The target is ATP synthase subunit delta from Eubacteriales, or possibly one domain of it: MTNVGREYAIALFEAAYEDGSLDAVREDLTEIRKLLKKEPDYISFLMNPGIPKEERLDSLSEAFEDNVEDLLYSFLAVMATNNHMNEFFTAAKEFEKMYEDYKKISFAVITSAVKLTDEEKRKIVTRLRKVTGKAISPIYKVDESIIGGITVTCDGKFFDGSVVRNLKNIKEVIS

The starting binder is a 79-residue minibinder: DEEEEAEELEETALEILDLAEEFFEKVMAKLEEEVEEAEDDEEKQEELEELMERLMRSFVKDSIRFLRWVREQARELRQ

In silico complex, binder last:
Amino acid sequence: MTNVGREYAIALFEAAYEDGSLDAVREDLTEIRKLLKKEPDYISFLMNPGIPKEERLDSLSEAFEDNVEDLLYSFLAVMATNNHMNEFFTAAKEFEKMYEDYKKISFAVITSAVKLTDEEKRKIVTRLRKVTGKAISPIYKVDESIIGGITVTCDGKFFDGSVVRNLKNIKEVIS
Amino acid sequence: DEEEEAEELEETALEILDLAEEFFEKVMAKLEEEVEEAEDDEEKQEELEELMERLMRSFVKDSIRFLRWVREQARELRQ
Repeated sequence: MTNVGREYAIALFEAAYEDGSLDAVREDLTEIRKLLKKEPDYISFLMNPGIPKEERLDSLSEAFEDNVEDLLYSFLAVMATNNHMNEFFTAAKEFEKMYEDYKKISFAVITSAVKLTDEEKRKIVTRLRKVTGKAISPIYKVDESIIGGITVTCDGKFFDGSVVRNLKNIKEVIS
Repeated sequence: DEEEEAEELEETALEILDLAEEFFEKVMAKLEEEVEEAEDDEEKQEELEELMERLMRSFVKDSIRFLRWVREQARELRQ
């Protein structure tokens, strides 16, 4: 009745989102999916009740524990402990759908010293859309104490009123 | 021996997860009985199924976080 694989995916996604590790978890999950597709007997091994659970989990640890995000390894171990590894591919597929939807929208908090006009709001959103390549969901705040007139926080990154200078600084850190 | 203590901690955590899963399955089984008892009440069936989905999601998320926290503690012992 319930979609077990989907519930596992939602649980993983929420945990990774709260931890700020969505990108890393998605990258590692993609690699694990490829590996397990090539080794279908391994999932059968992890689900075999004739093998002690400790032995199954030791194998999982040897294969993945040091090679993947810590949260993702714990997800695999929980899935194995609960005898739900048969749902792994469904969970991975649902996680990817949620990840793709997440990447389509950026949330932006735009703080200004004075209330922005509708034209100013449109210009800011248009620039953010060009910079991020994503749809923008803006939240506007007024804080008369800020220096520089406008600040923007988008996807956890901060841009102040001198966006050009800050973009240059960001490029130097990344390179 | 710190390695032995770390292994015992991890094994205990898995035993706790097994017990928690047994309890969770009993809760889910009772909810499945209530879905069957509401056979002609589609609204009640939908409410129960949504509750079951939320409980499953919460149980899985809590389990993942508990195990990761235990593994962090075990690594601290091994240092």

The site is a helical surface with a nonpolar middle, formed by the target's Y8, A11, L71, F75 and V78. Acidic target residues border it, including E7, E14, E18, D19, E65 and D70, and the target's N-terminal loop lies at one end. The binder's second helix runs along this surface, while its first reaches target K53, L57 and N82.

All structures here are computed, so every effect on binding is a prediction, not a measurement. Each mutant is compared with the parent, the best design up to that point.

## E49Y

The predicted consequence of E49Y for complex formation is negligible. Binder position 49, on the second helix, rests against target M1 as either glutamate or tyrosine. An aromatic ring is a reasonable partner for methionine, but a chain terminus may be too mobile to reward it. The parent stays.

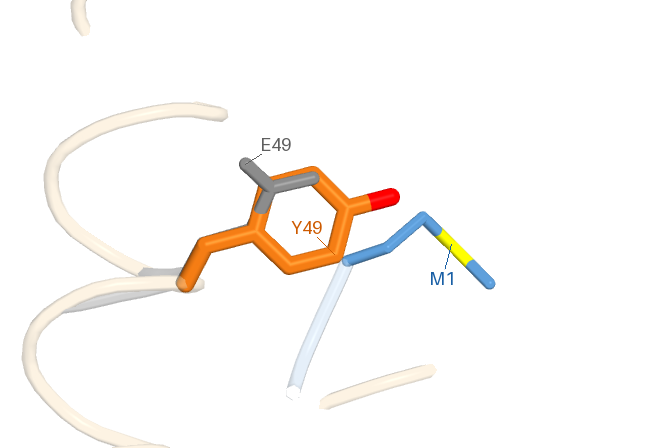
E49Y beside target M1, with the old side chain in gray, the new one in orange and target residues in blue. In every panel, a dashed line is a polar contact in that particular model; some don't hold up in repeat predictions, and the text doesn't count them.

## R57E and K61H

With R57E and K61H, the binder's modelled grip is far looser. In the parent, binder R57 forms a salt bridge with target E7, and binder K61 pairs with target E14 and E18. The mutant has no reliable placement on the target. Removing positive charges and adding a negative one beside this acidic strip is the likely cause, though the swaps cannot be judged separately.

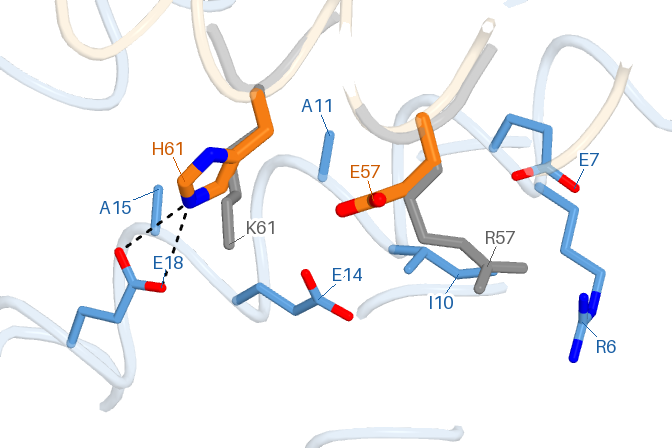
R57E and K61H with target R6, E7, I10, A11, E14 and E18.

## F59M and K61R

Under F59M and K61R, the predicted interaction is essentially unaffected. Either residue at binder position 59 only grazes target N82. Arginine at 61 keeps the lysine's contact with target A11 and its salt bridge to E14, but not the one to E18. Retaining the positive charge seems sufficient here. Neither swap is kept.

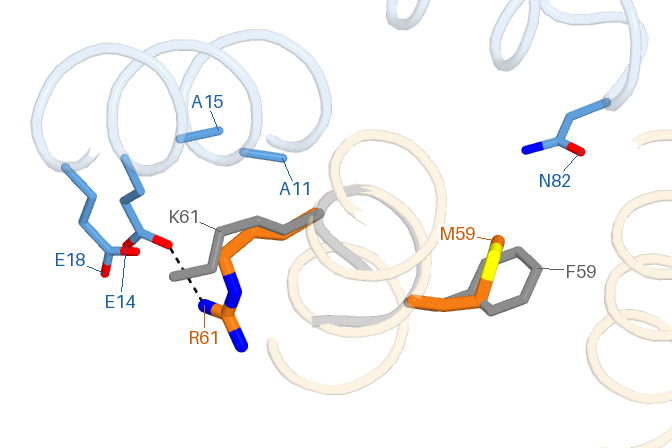
F59M and K61R with target A11, E14, A15, E18 and N82.

## E53N

E53N appears beneficial to predicted binding. Binder E53 lies against target E7, placing like charges together. Asparagine preserves the contact with a neutral, polar side chain, which plausibly relieves the repulsion. This mutant becomes the parent.

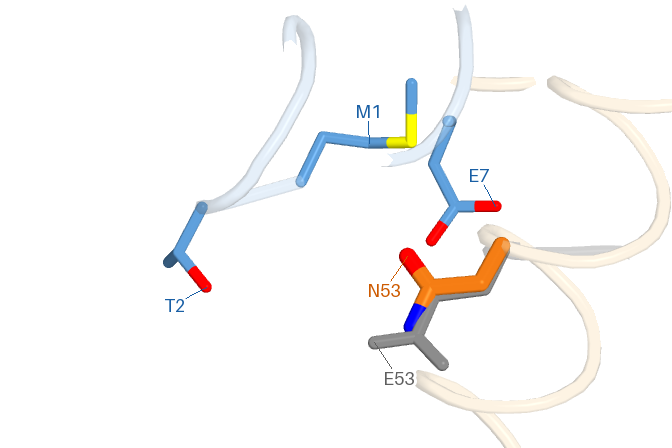
E53N with target M1, T2 and E7.

## L14A, E32F and R71K

For L14A, E32F and R71K together, the computed effect on complex formation is a loss. Alanine at binder position 14 gives up the leucine's contact with target L57, and the new F32 merely brushes target M1. Lysine at 71 still pairs with target E65 and D70, but lacks the arginine's packing against Y73 and hydrogen bond to S74. Either the smaller side chain at 14 or the missing guanidinium group could be responsible. The parent stands.

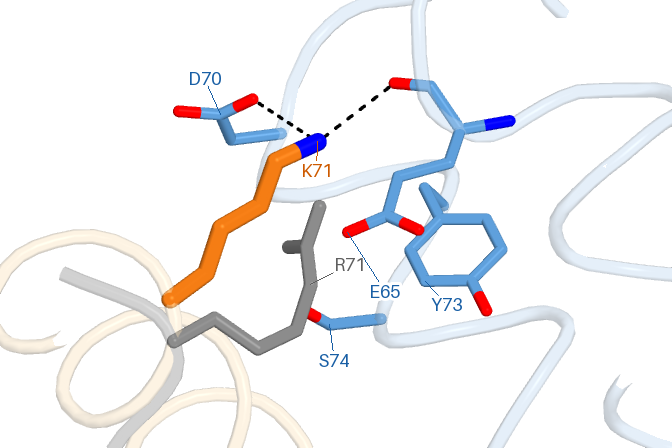
R71K with target E65, D70, Y73 and S74.

## V60A

The V60A mutant's predicted grip is about as tight as the parent's. Binder V60 sits in the nonpolar middle against target Y8 and A11. Alanine reaches only Y8, which suggests that the valine's extra bulk is dispensable. Valine is retained.

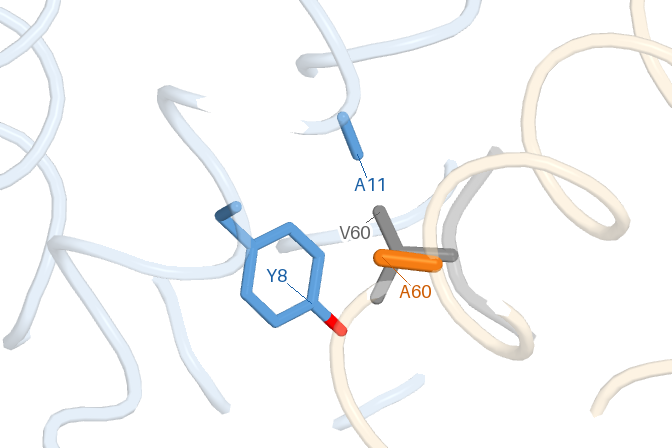
V60A with target Y8 and A11.

## N53H, V60A and R71P

Under N53H, V60A and R71P, interaction is predicted to be strongly disfavoured. No dependable pose emerges, so the parent is kept. V60A is tolerated alone, which points toward the other swaps. Proline can disrupt the binder's second helix and cannot reproduce R71's salt bridges to target E65 and D70, but histidine beside target E7 may also contribute.

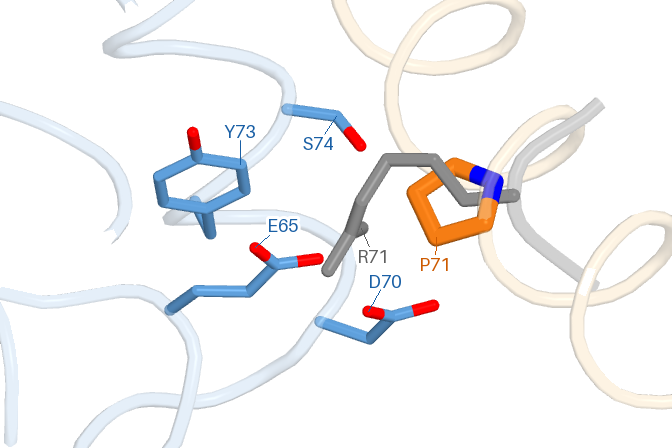
R71P, laid onto the parent's pose, with target E65, D70, Y73 and S74.

## L17F, N53S and R57H

The combination of L17F, N53S and R57H appears highly detrimental to modelled binding. On the binder's first helix, F17 settles against target V78 and T81, which leucine hardly reaches. However, binder S53 makes only glancing contact with target T2 and E7. Binder H57 touches target I10 and A11 and hydrogen-bonds to E14, but the salt bridge to E7 is gone. Weaker engagement of E7 may outweigh the added packing. All three swaps are dropped.

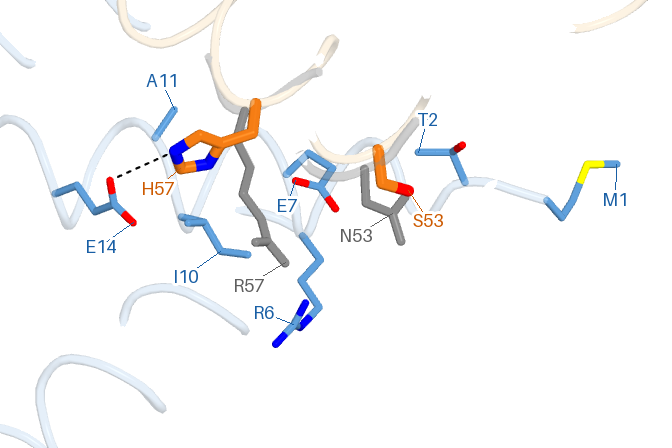
N53S and R57H with target T2, E7, I10, A11 and E14.

## N53V

N53V has a large predicted consequence for complex formation: a loss. Binder N53 lies against target E7, whereas valine scarcely reaches E7 or T2. Both residues are neutral, so removing the original charge is evidently not enough. A short, branched, nonpolar side chain probably fits this polar edge poorly, and asparagine stays.

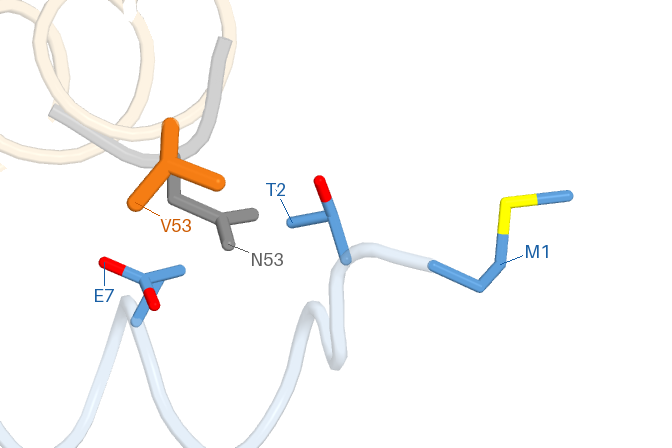
N53V with target M1, T2 and E7.

## V60S

The V60S mutant's computed grip is much looser than the parent's. Where binder V60 meets target Y8 and A11, serine leaves the complex without a well-defined pose. Since alanine is tolerated, small size is an unlikely explanation. More probably, the hydroxyl is costly to bury against a nonpolar surface. The swap is discarded.

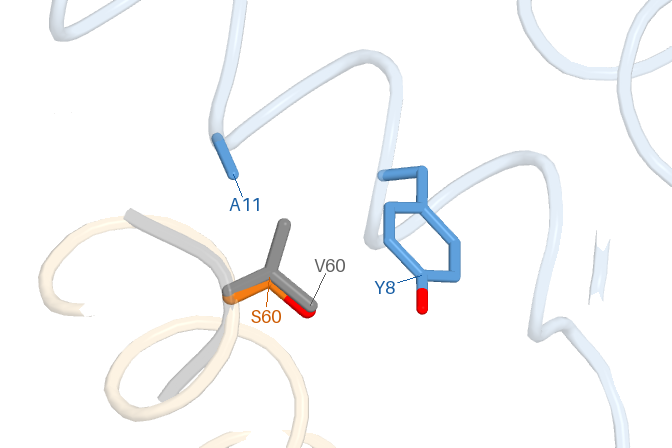
V60S with target Y8 and A11.

## K61N and I64A

Under K61N and I64A, the modelled interaction is heavily disfavoured. Binder I64 normally nestles among target L71, S74, F75 and V78, and alanine is too small to fill that space. Asparagine at 61 lacks the charge that pairs with target E14 and E18. The mutant cannot be placed with confidence, and either change might explain this. The parent remains.

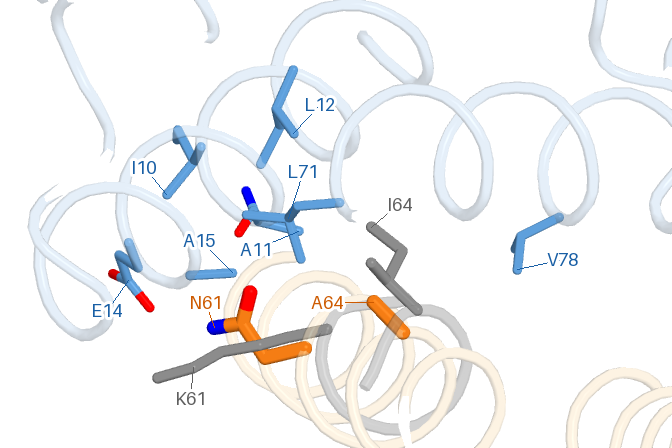
K61N and I64A, laid onto the parent's pose, with target A11, E14, A15, L71 and V78.

## R57N

R57N appears very detrimental to predicted binding. Asparagine still touches target E7 and hydrogen-bonds to its backbone, but loses the arginine's salt bridge to E7 and its packing against target I10. This lone swap suggests that binder position 57 needs length and positive charge, despite the nearby target R6. That reading also fits the glutamate and histidine mutants. Arginine is kept.

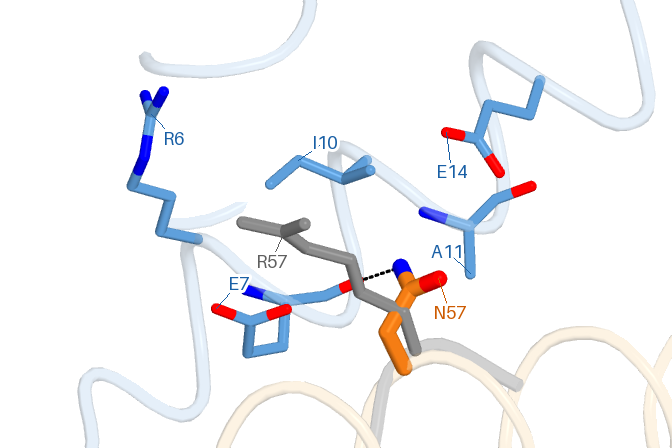
R57N with target R6, E7, I10, A11 and E14.

## E49Y and R68H

For E49Y with R68H, the predicted effect on complex formation is a gain. Binder Y49 meets target M1, where this parent's glutamate has no steady contact. Binder H68 keeps the arginine's packing against target D70 and L71, and replaces a salt bridge to D19 with hydrogen bonds to D19 and D70. Binder I64 also gains contact with target A11, although R71 loses its hydrogen bonds to target D70 and S74.

E49Y alone makes no difference in the starting design, which hints at a role for the compact histidine, but R68H is never tested alone. Both swaps pass into the new parent.

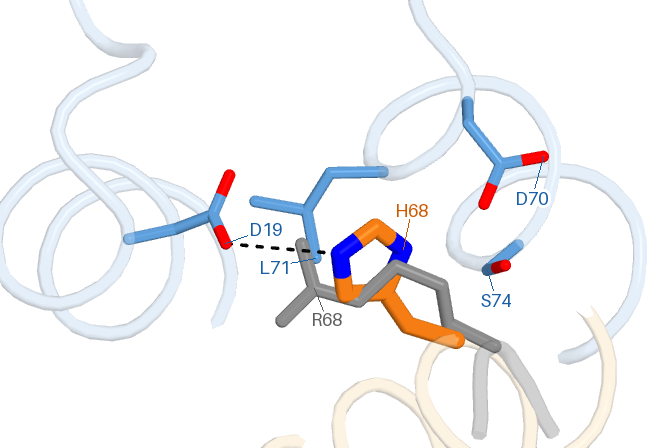
R68H with target D19, D70, L71 and S74.

## E34M and V60A

With E34M and V60A, the expected grip is neither tighter nor looser. Binder position 34, on the first helix, makes no lasting target contact with either side chain. Alanine at 60 again holds target Y8 and releases A11, supporting the view that a small nonpolar residue suffices. The parent is unchanged.

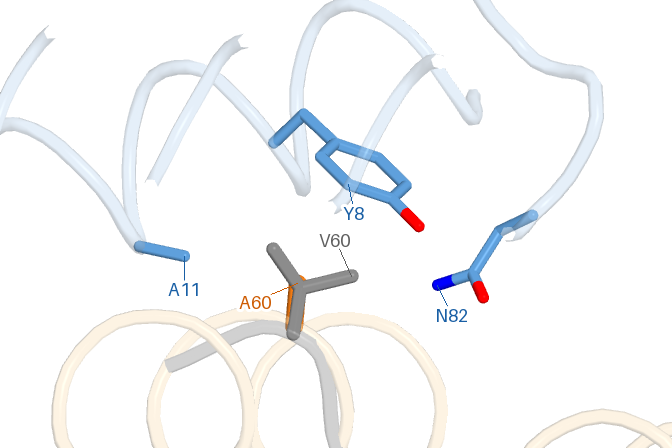
V60A with target Y8, A11 and N82.

## L14Y, E21H and M56I

Under L14Y, E21H and M56I, interaction is predicted to be favoured. Binder L14 has no steady contact in this parent, while the larger tyrosine spans target L57 and A77. Binder H21 keeps the glutamate's contact with target N82 and adds a hydrogen bond. Isoleucine at 56 stays against target E7 and exchanges the methionine's contact with H84 for one with T2.

Elsewhere, binder R71 recovers its hydrogen bonds, while H68 loses the one to target D19. Closer engagement of the first helix is a plausible explanation, though no single swap can take the credit. This mutant becomes the parent.

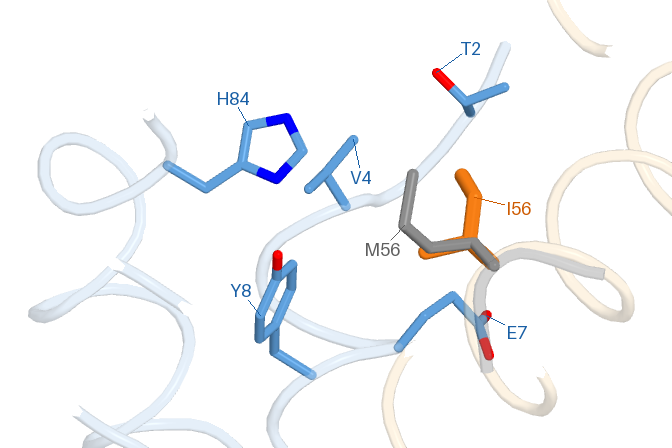
M56I with target T2, V4, E7, Y8 and H84.

## D18R and S63V

D18R with S63V appears strongly detrimental to computed binding. Binder D18 forms a salt bridge with target K53, whereas arginine carries the same charge as that lysine and finds no stable partner. Binder position 63 touches target V78 as either serine or valine, and I64 loses contact with target A11. The charge reversal is the clearer suspect, but the bulkier valine may also disturb the fit. Neither swap is adopted.

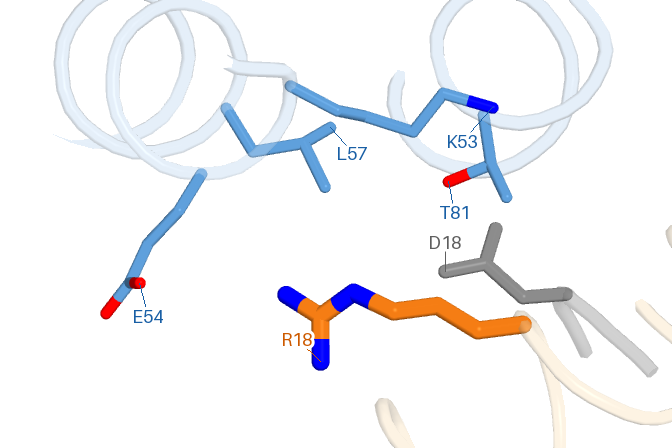
D18R with target K53, E54, L57 and T81.

## E72I

The modelled consequence of E72I for complex formation is no real difference. Binder E72 lies near the like-charged target D70, and isoleucine removes that pairing without making a steady contact of its own. The repulsion is probably weak at this edge of the interface. The parent is retained.

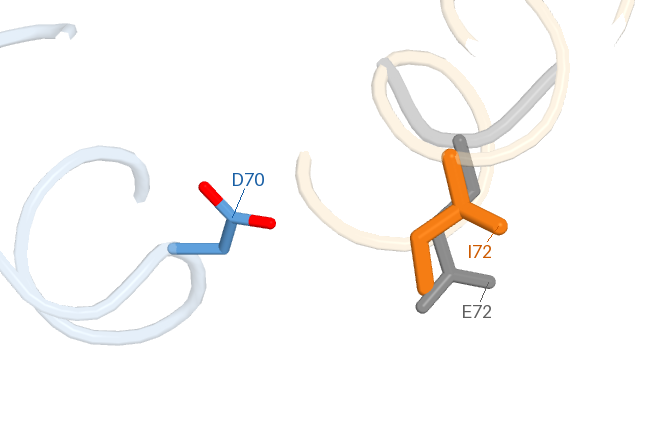
E72I with target D70.

## E11A, F24H and E72K

With E11A, F24H and E72K, the predicted grip is much as before. Binder positions 11 and 24, on the first helix, have no consistent target contact before or after the swaps. Lysine at 72 could in principle pair with target D70, but forms no steady salt bridge. Complementary charge seems to offer little without suitable geometry, and the parent stays.

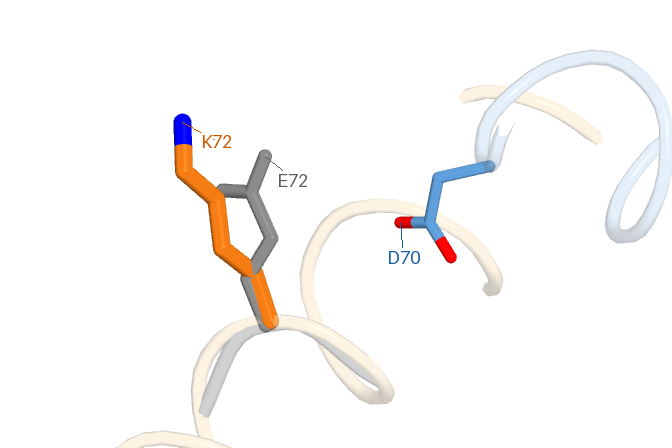
E72K with target D70.

## What the target wants

The best design overall carries L14Y, E21H, E49Y, E53N, M56I and R68H. Its interface is modelled with confidence, and it is predicted to bind far better than the starting design.

Its sequence is: DEEEEAEELEETAYEILDLAHEFFEKVMAKLEEEVEEAEDDEEKQEELYELMNRLIRSFVKDSIRFLHWVREQARELRQ

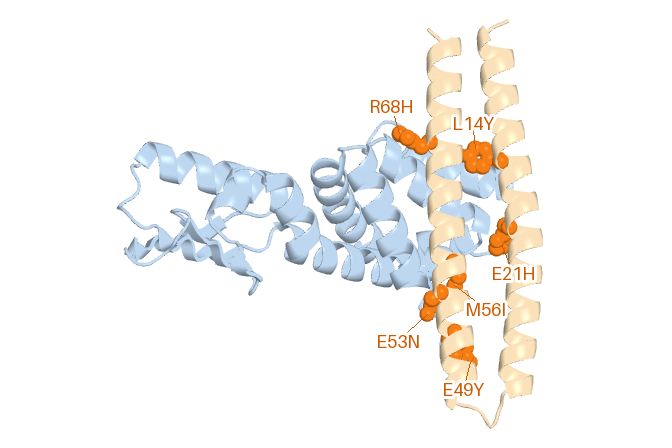
The final complex, with the target in pale blue, the binder in pale orange and side chains that differ from the start as orange spheres.

The predictions favour a helix with nonpolar side chains facing the middle of the site. Binder position 60 takes valine or alanine against target Y8. Binder I64 covers target A11, L71, F75 and V78, although its importance is tested only alongside another swap.

Around this core, the models favour long, positive side chains: binder R57 for target E7, lysine or arginine at 61 for target E14, and R71 for target E65 and D70. The evidence is clearest for R57. Binder position 53 does best with neutral, polar asparagine, and the acidic D18 complements target K53. Binder Y14, H21, Y49, I56 and H68 extend or adjust the contacts, but their predicted benefit is seen only in combinations.

The predictions argue against serine at binder position 60, valine or glutamate at 53, and replacing the arginine at 57. On evidence from combined swaps, they also discourage removing the charge at 61, shrinking 64, placing proline at 71 and reversing the charge at 18. Swaps at binder positions 11, 24, 34, 59 and 72, which scarcely engage the target, offer little predicted gain.